# Side-chain swaps in a nanobody against a phasin family protein

The starting design was a 119-residue nanobody that sat against a helical surface of its target, a phasin family protein from a Methylobacteriaceae bacterium. All structures described here, and all gains, losses and ties, were computed rather than measured.

Target sequence: MFTSIDELQRFSKERMDIATKAAANFSKGVQQIAAENADFSKKSLEQSTAALEQLFSAKSLDKAFEIQTDYAKTAYESFVAQATKIGELYTNLAKDAFKPWEATAAATVSEFATVK

Starting nanobody: QVQLVESGGGLVQAGGSLRLSCAASGSDIENAGMGWYRQAPGKQRELVAAIFSNGKTKYADSVKGRFTISRDNAKNTVYLQMNSLKPGDTAVYYCNLIALAGLLFPSYWGQGTQVTVSS

The two are predicted to dock like this:
């Protein structure tokens, strides 16, 4: 009976340690995604404000068009880069959430790759 | 759909003060650049003051220290406090709003309000 109780206690501690580590990794991932979005929002606001300042200083239609075109290109490129980065972070978060079931998660990902 | 309505212009003696108002509808001013331009007869329209979403302001050198631009987001209104007015400040004053819409910056103008400063 002692051996059975000791085995249950060890088993419970192992599961608690795994759950604790998984929760910590998940929390770090959520914090990283939140920080990246906050940073992107700040940079996006600075970028649009700089364009607004240039538009209020522009003295010709040609200059205003240049400012608008440069902003649109840079903003689009920045958005695509951010979407890619967030997608990678979200994938990492999903991997951390399914770490104990990594074989099952890998089979699921492989199954999605064979679906049209 | 964006409309700007200026008010507060008029006739004032040199050294006097006026406060211009520009009430916006159809667009929130909180995330826009807003400014005042003026045009005297026979002259080009010139920027007088601008205020941006981050609270930064810009003034023409000729009005620094005399004019103050401010905004009230709750009333969706921008103001131009004009102190120590000079006859050279006589012009039609136009409110301008430049918004961000996706990747574009559409620009909108008010009808103008006359400010006349007498000697």
């Amino acid at each position: 009976m002692f051996t059975s109780i000791d085995e249950l206690q060890r088993f419970s501690k192992e599961r608690m340690d795994i759950a604790t580590k998984a929760a910590a990794n998940f929390s770090k991932g959520v914090q990283q995604i939140a920080a990246e979005n906050a940073d992107f929002s700040k940079k996006s606001l600075e970028q649009s404000t700089a364009a607004l300042e240039q538009l209020f200083s522009a003295k010709s239609l040609d200059k205003a068009f240049e400012i608008q075109t440069d902003y649109a290109k840079t903003a689009y490129e920045s958005f695509v880069a951010q979407a890619t980065k967030i997608g990678e972070l979200y994938t990492n978060l999903a991997k951390d959430a399914f770490k104990p079931w990594e074989a099952t998660a890998a089979a699921t990902v492989s199954e999605f790759a064979t679906v049209k | 759909q964006v409309q700007l309505v200026e008010s507060g212009g008029g006739l004032v003696q040199a050294g006097g003060s006026l406060r211009l108002s520009c009430a916006a509808s159809g667009s929130d001013i909180e995330n826009a650049g807003m400014g005042w331009y003026r045009q005297a007869p026979g002259k080009q329209r010139e920027l007088v003051a601008a205020i941006f979403s981050n609270g930064k302001t810009k003034y023409a050198d000729s009005v620094k220290g005399r004019f103050t631009i401010s905004r009230d987001n709750a009333k969706n209104t921008v103001y131009l406090q004009m102190n120590s007015l000079k006859p050279g400040d006589t012009a039609v004053y136009y409110c301008n709003l430049i918004a961000l819409a996706g990747l574009l910056f559409p620009s909108y103008w008010g009808q103008g309000t006359q400010v006349t400063v007498s000697s």

Numbering runs sequentially along each chain, not by an antibody scheme. The binder's Y37, L47, A50, F52 and I98 gathered around target F56. In CDR2, K56 formed a salt bridge with target E53, while S53 and K58 hydrogen-bonded to target T49 and S57, respectively. In CDR3, F105 lay across target S48, A51, L52, L55 and Y71, and the backbone hydrogen-bonded to target Q68.

Each round applied swaps to the best binder so far, the parent sequence, and was judged against it.

## 1. F52→N, K56→W, L104→Y

With F52→N, K56→W and L104→Y on the binder, predicted binding fell steeply. F52 had covered target L52, E53 and F56, K56 had paired with target E53, and L104 had touched target Q68. No reliable complex emerged, so the cost of losing a ring and a charge pair could only be inferred.

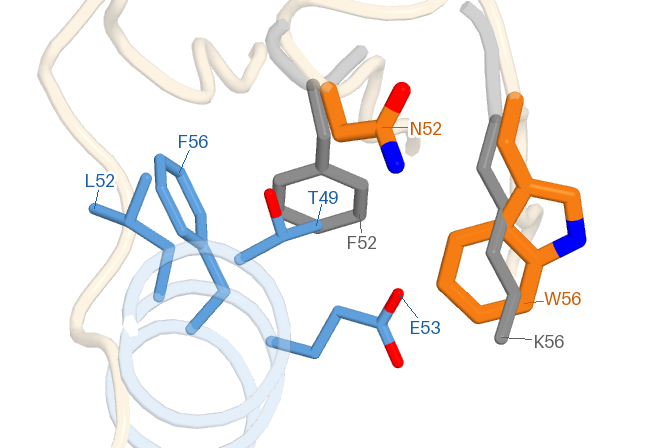
F52→N and K56→W overlaid on the parent's pose, with old side chains gray, new ones orange and target T49, L52, E53 and F56 blue. Dashes in these pictures mark polar contacts in a single prediction; a bond that most other predictions lack is treated as absent in the text.

## 2. F52→Y, L103→F, F105→I

The swaps F52→Y, L103→F and F105→I left modelled engagement comparable, and the parent sequence was kept. F103 reached target A75, Y76 and F79, where leucine had met A72 and Q68. However, Y52 lost target L52, and I105 lost target S48, A51 and L52. Gains and losses may have cancelled.

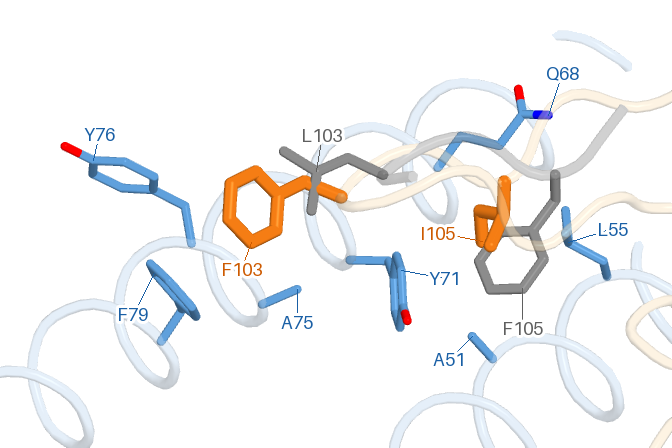
F105→I and L103→F with target A51, L55, Q68, Y71, A75, Y76 and F79.

## 3. I98→R, L103→F, P106→L

This round concerned I98→R, L103→F and P106→L, and predicted binding improved. F103 extended the packing from target A72 to A75 and Y76, though without its backbone bond to Q68. R98 kept target F56 but left L52 and L55, and binder position 106 made no lasting contact before or after. The broader ring plausibly helped, but its effect was not isolated. All three swaps were carried forward.

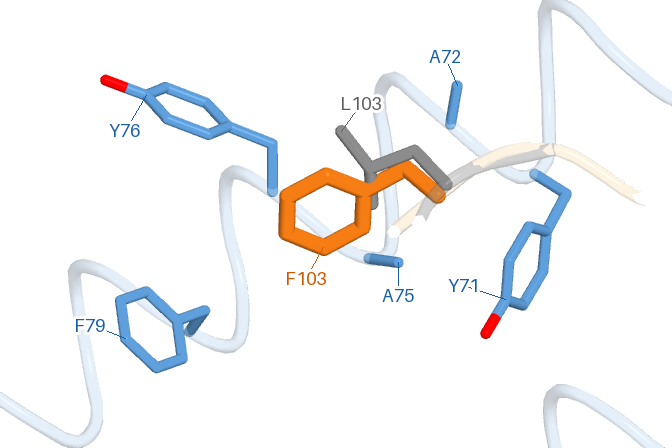
L103→F with target Y71, A72, A75, Y76 and F79.

## 4. I29→G, N31→F, G35→A

For I29→G, N31→F and G35→A, the direction of predicted binding was upward. A35 packed against target F56, which glycine had only grazed, perhaps filling a small gap with its methyl group. Binder Y37 gained a hydrogen bond to that residue's backbone, F52 reached target T49 and K58 packed against target E53, while S53 lost its bond to target T49. Binder positions 29 and 31 had no persistent contacts, although indirect effects were possible. This variant became the parent sequence, and in its model F103 also touched target F79 and made the backbone bond to Q68.

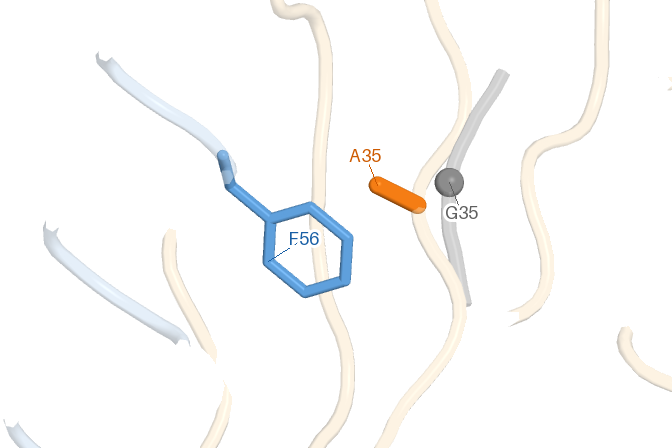
G35→A beside target F56.

## 5. A35→T, L100→F, F103→Y

Placing A35→T, L100→F and F103→Y on the binder sent predicted binding far below the new parent's. The variant could not be placed reliably. Each swap enlarged a side chain already resting on the target, at F56, Y71 and the patch around Y76 respectively, so crowding was a possible cause.

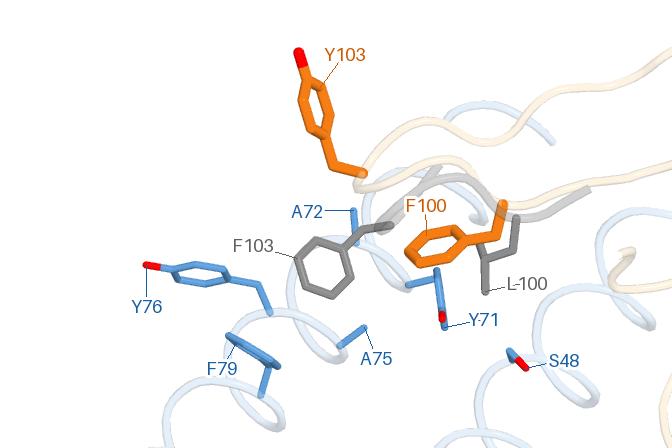
F103→Y and L100→F overlaid on the parent's pose, near target Y71, A72, A75, Y76 and F79.

## 6. G33→R, F52→V, F103→L

The effect of G33→R, F52→V and F103→L was greatly reduced modelled engagement, with no dependable pose. Binder G33 had lain close to target L52 and F56, where a long, charged arginine might fit poorly. The other swaps removed rings that had spread over both target helices.

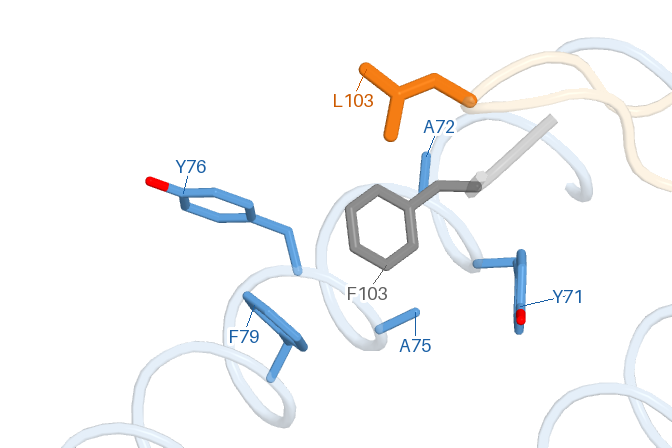
F103→L overlaid on the parent's pose, near target A72, A75, Y76 and F79.

## 7. G29→V, A35→G, F103→L

Here the swaps were G29→V, A35→G and F103→L, and predicted binding worsened. G35 only brushed target F56, L103 fell short of target Y76 and F79, and V29 made no lasting contact. Binder Y37 lost its hydrogen bond, and K58 its salt bridge. The two reversions supported a role for A35, F103 or both.

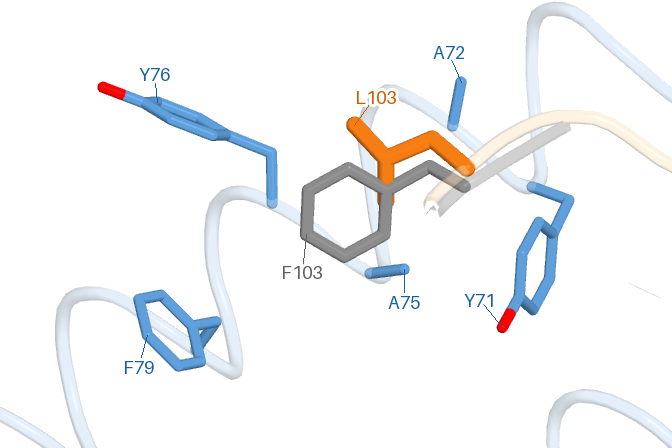
F103→L with target Y71, A72, A75, Y76 and F79.

## 8. F52→T, L100→I, F105→Y

Under F52→T, L100→I and F105→Y, computed binding moved sharply downward, and the new contacts were uncertain. Threonine probably could not cover target L52 and F56 as the ring had. The other swaps altered branching and added a hydroxyl where the binder had met target Y71.

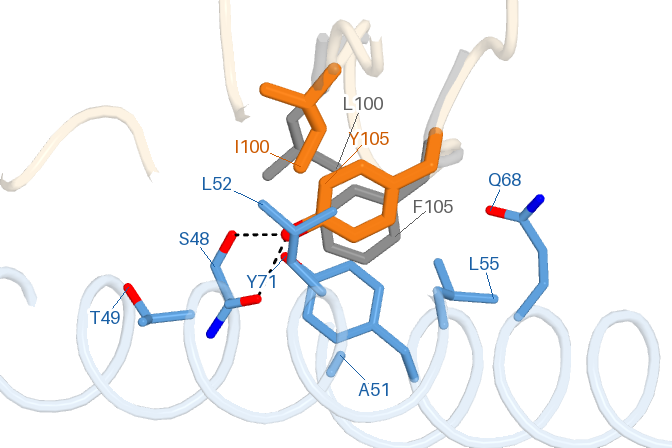
F105→Y and L100→I with target S48, A51, L52, L55, Q68 and Y71.

## 9. A35→L, N96→D, F103→I

With A35→L, N96→D and F103→I, predicted binding dropped far below the parent's, and no convincing arrangement was found. Binder A35 and N96 had both bordered target F56, so leucine may have crowded that ring while aspartate put a charge beside it. Isoleucine also lacked the reach of binder F103.

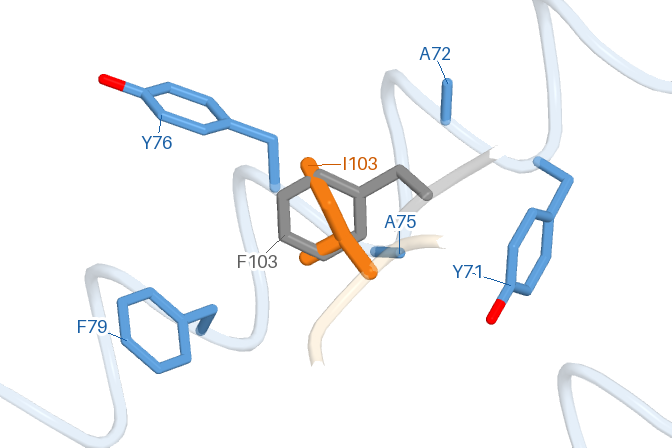
F103→I with target Y71, A72, A75, Y76 and F79.

## 10. G33→R, F52→Y, F103→W

Together, G33→R, F52→Y and F103→W severely reduced expected engagement and left the pose unresolved. Binder Y52 had appeared in the neutral second round, which pointed tentatively to the other swaps: arginine beside target L52 and F56, or the bulkier tryptophan against the patch around target Y76.

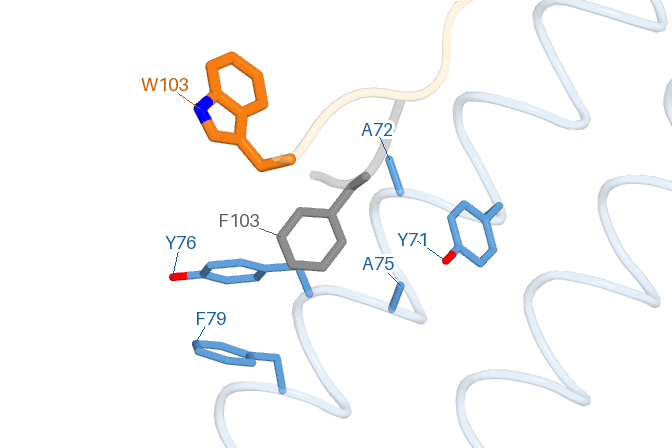
F103→W overlaid on the parent's pose, near target A72, A75, Y76 and F79.

## 11. G33→I, L100→N, F105→L

The consequence of G33→I, L100→N and F105→L was much worse predicted binding, without a trustworthy pose. Isoleucine added bulk near target L52 and F56. Polar N100 and the smaller L105 presumably offered less nonpolar surface to target Y71, which both old residues had touched.

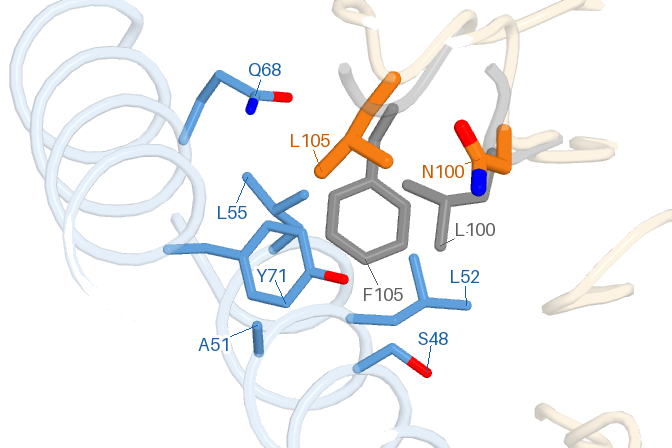
F105→L and L100→N overlaid on the parent's pose, near target S48, A51, L52, L55 and Y71.

## 12. F52→K, R98→W, L100→V

For F52→K, R98→W and L100→V, predicted binding turned steeply downward. K52 formed a salt bridge with target E53 but gave up T49 and L52. W98 added target L55, V100 lost target Y71, and binder Y37 and L47 came away from target F56. The new charge pair apparently could not repay the lost packing.

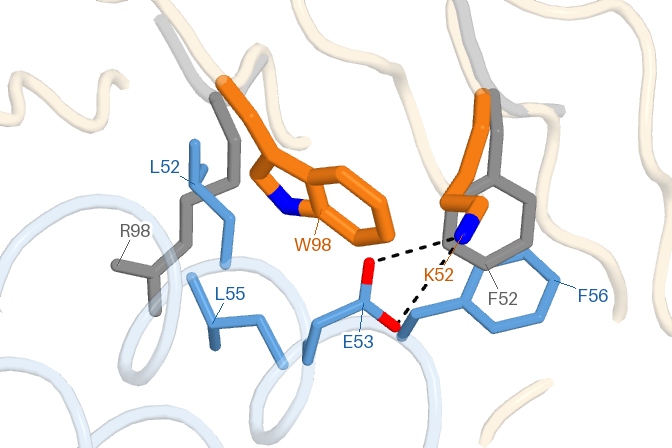
F52→K and R98→W, with the parent overlaid on the new pose, near target L52, E53, L55 and F56.

## 13. A35→T, L100→I, L104→F

Introducing A35→T, L100→I and L104→F lowered predicted binding greatly, and no credible complex resulted. The old residues had met target F56, Y71 and Q68, respectively. As in rounds 5 and 9, enlarging binder A35 accompanied a large loss, suggesting little spare room there.

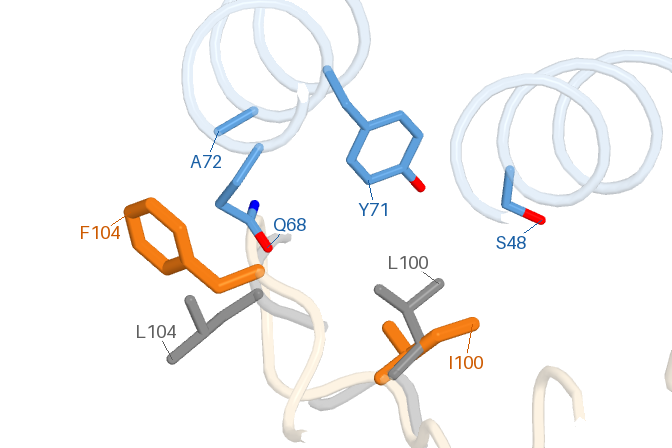
L100→I and L104→F overlaid on the parent's pose, near target S48, Q68, Y71 and A72.

## 14. K58→R, L104→K, F105→R

The effect of K58→R, L104→K and F105→R on modelled engagement was a large reduction, with placement uncertain. R58 preserved the charge that had paired with target E53. The other swaps put charges into a hydrophobic stretch of CDR3, probably a poor match for target A51, L52 and L55.

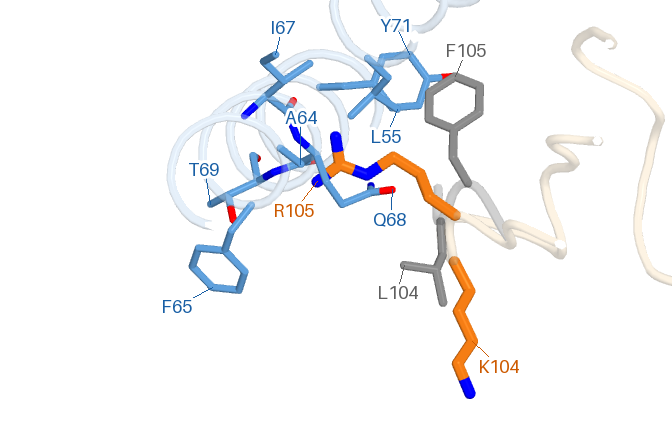
F105→R and L104→K overlaid on the parent's pose, near target L55, A64, F65, I67, Q68, T69 and Y71.

## 15. S53→E, N96→Y, L104→T

This round concerned S53→E, N96→Y and L104→T, and predicted binding worsened. Binder E53 and Y96 turned glancing contacts into packing against target L45 and F56, respectively, while T104 nearly lost target Q68. Binder Y37 and L47 stopped packing against target F56, so the new tyrosine may have displaced existing partners.

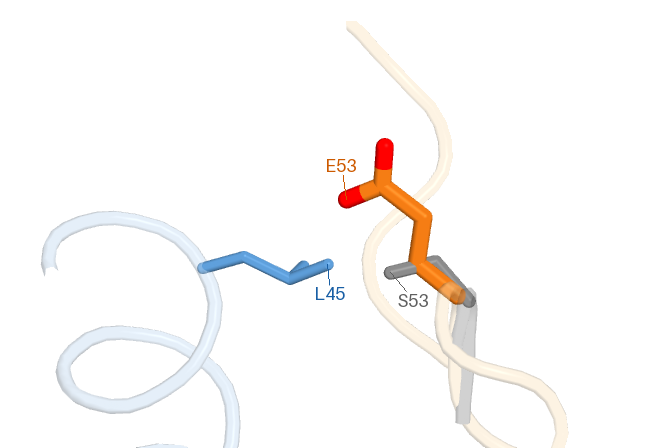
S53→E beside target L45.

## 16. G33→D, F52→L, F103→M

After G33→D, F52→L and F103→M, computed binding went sharply downward, and the pose was undetermined. Aspartate brought a charge near the nonpolar target residues L52 and F56. Leucine and methionine remained hydrophobic but may have been poor substitutes for broad, flat rings.

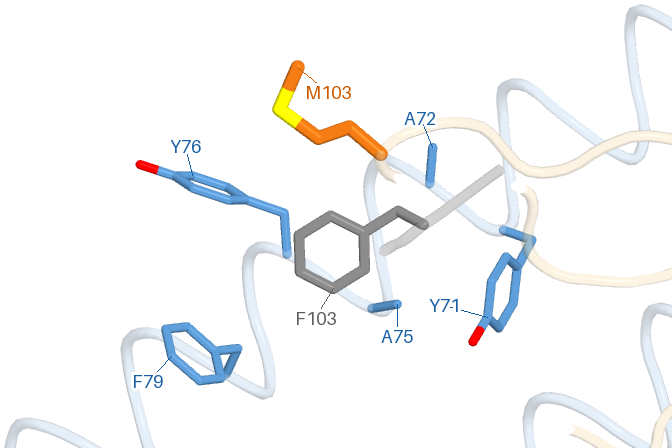
F103→M overlaid on the parent's pose, near target A72, A75, Y76 and F79.

## 17. N54→W, L104→S, F105→M

With N54→W, L104→S and F105→M on the binder, predicted binding fell heavily. Position 54 shifted from target L45 to T49 and L52, S104 let go of target Q68, and M105 lost target S48 and A51. Binder Y37 also lost its hydrogen bond. Thinner CDR3 packing may have outweighed the gains, which included a bond from binder R98 to target Q68.

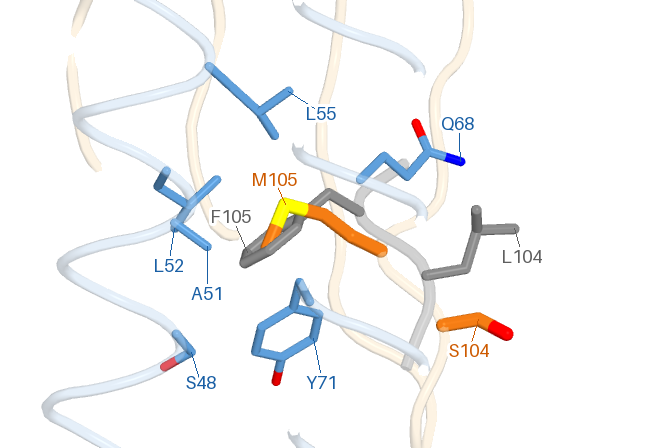
F105→M and L104→S with target S48, A51, L52, L55, Q68 and Y71.

## 18. R98→S, F103→Y, F105→Y

The swaps R98→S, F103→Y and F105→Y strongly reduced modelled engagement. S98 touched target L52 and F56, as arginine had in the parent. Y103 lost target F79 and the backbone bond to Q68, while Y105 lost target A51 but hydrogen-bonded to the S48 backbone. Burying hydroxyls may have been costly, but the contacts did not fully explain so large a loss.

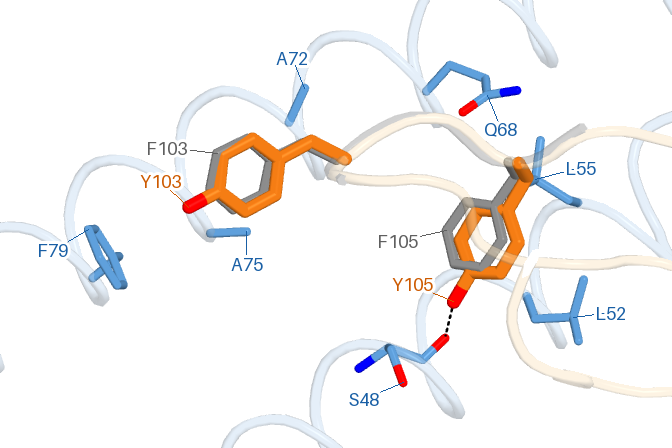
F105→Y and F103→Y with target S48, L52, L55, Q68, A72, A75 and F79.

## 19. F52→R, R98→K, F103→M

Here the swaps were F52→R, R98→K and F103→M, and predicted binding became much worse. R52 paired with target E53 but lost T49 and F56, and binder Y37 also stopped packing against F56. K98 added target L55, whereas M103 lost target A72. As in round 12, a salt bridge seemed a poor trade for hydrophobic packing.

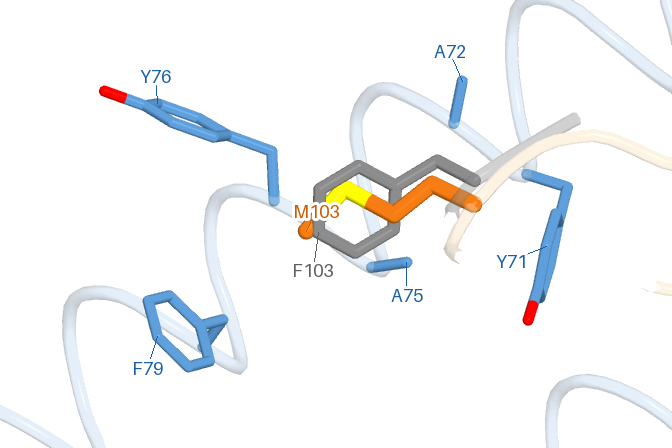
F103→M with target Y71, A72, A75, Y76 and F79.

## The resulting design and the target's preferences

The best design was that of round 4, carrying I29→G, N31→F, G35→A, I98→R, L103→F and P106→L. Its predicted binding was far better than the starting design's, and its interface was modelled with moderate confidence.

Final nanobody: QVQLVESGGGLVQAGGSLRLSCAASGSDGEFAGMAWYRQAPGKQRELVAAIFSNGKTKYADSVKGRFTISRDNAKNTVYLQMNSLKPGDTAVYYCNLRALAGFLFLSYWGQGTQVTVSS

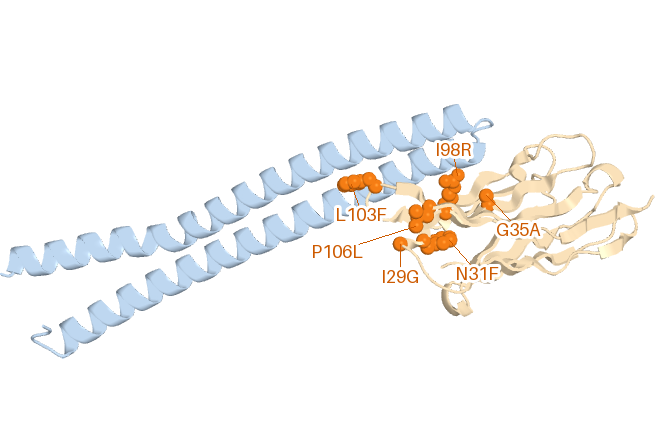
The final complex, with the target pale blue, the binder pale orange and side chains that differ from the start as orange spheres.

Because swaps always came in groups, preferences at single positions remained inferences. The predictions favored enclosing target F56 with binder A35, Y37, L47, A50, F52 and R98. Alanine appeared to be the best size tried at position 35, and an aromatic ring suited position 52. Binder K56 and K58 supplied positive charge for target E53.

In CDR3, the predictions favored phenylalanine at 103, spanning target A72, A75, Y76 and F79, and at 105, covering target S48, A51, L52, L55 and Y71. Binder leucines 100 and 104, with backbone bonds to target Q68, completed this surface.

They disfavored variants with bulk or charge at binder position 33, residues larger than alanine at 35, non-aromatic residues at 52, or added polarity at 103 to 105. Above all, they favored close hydrophobic packing around target F56 over new contacts gained at its expense.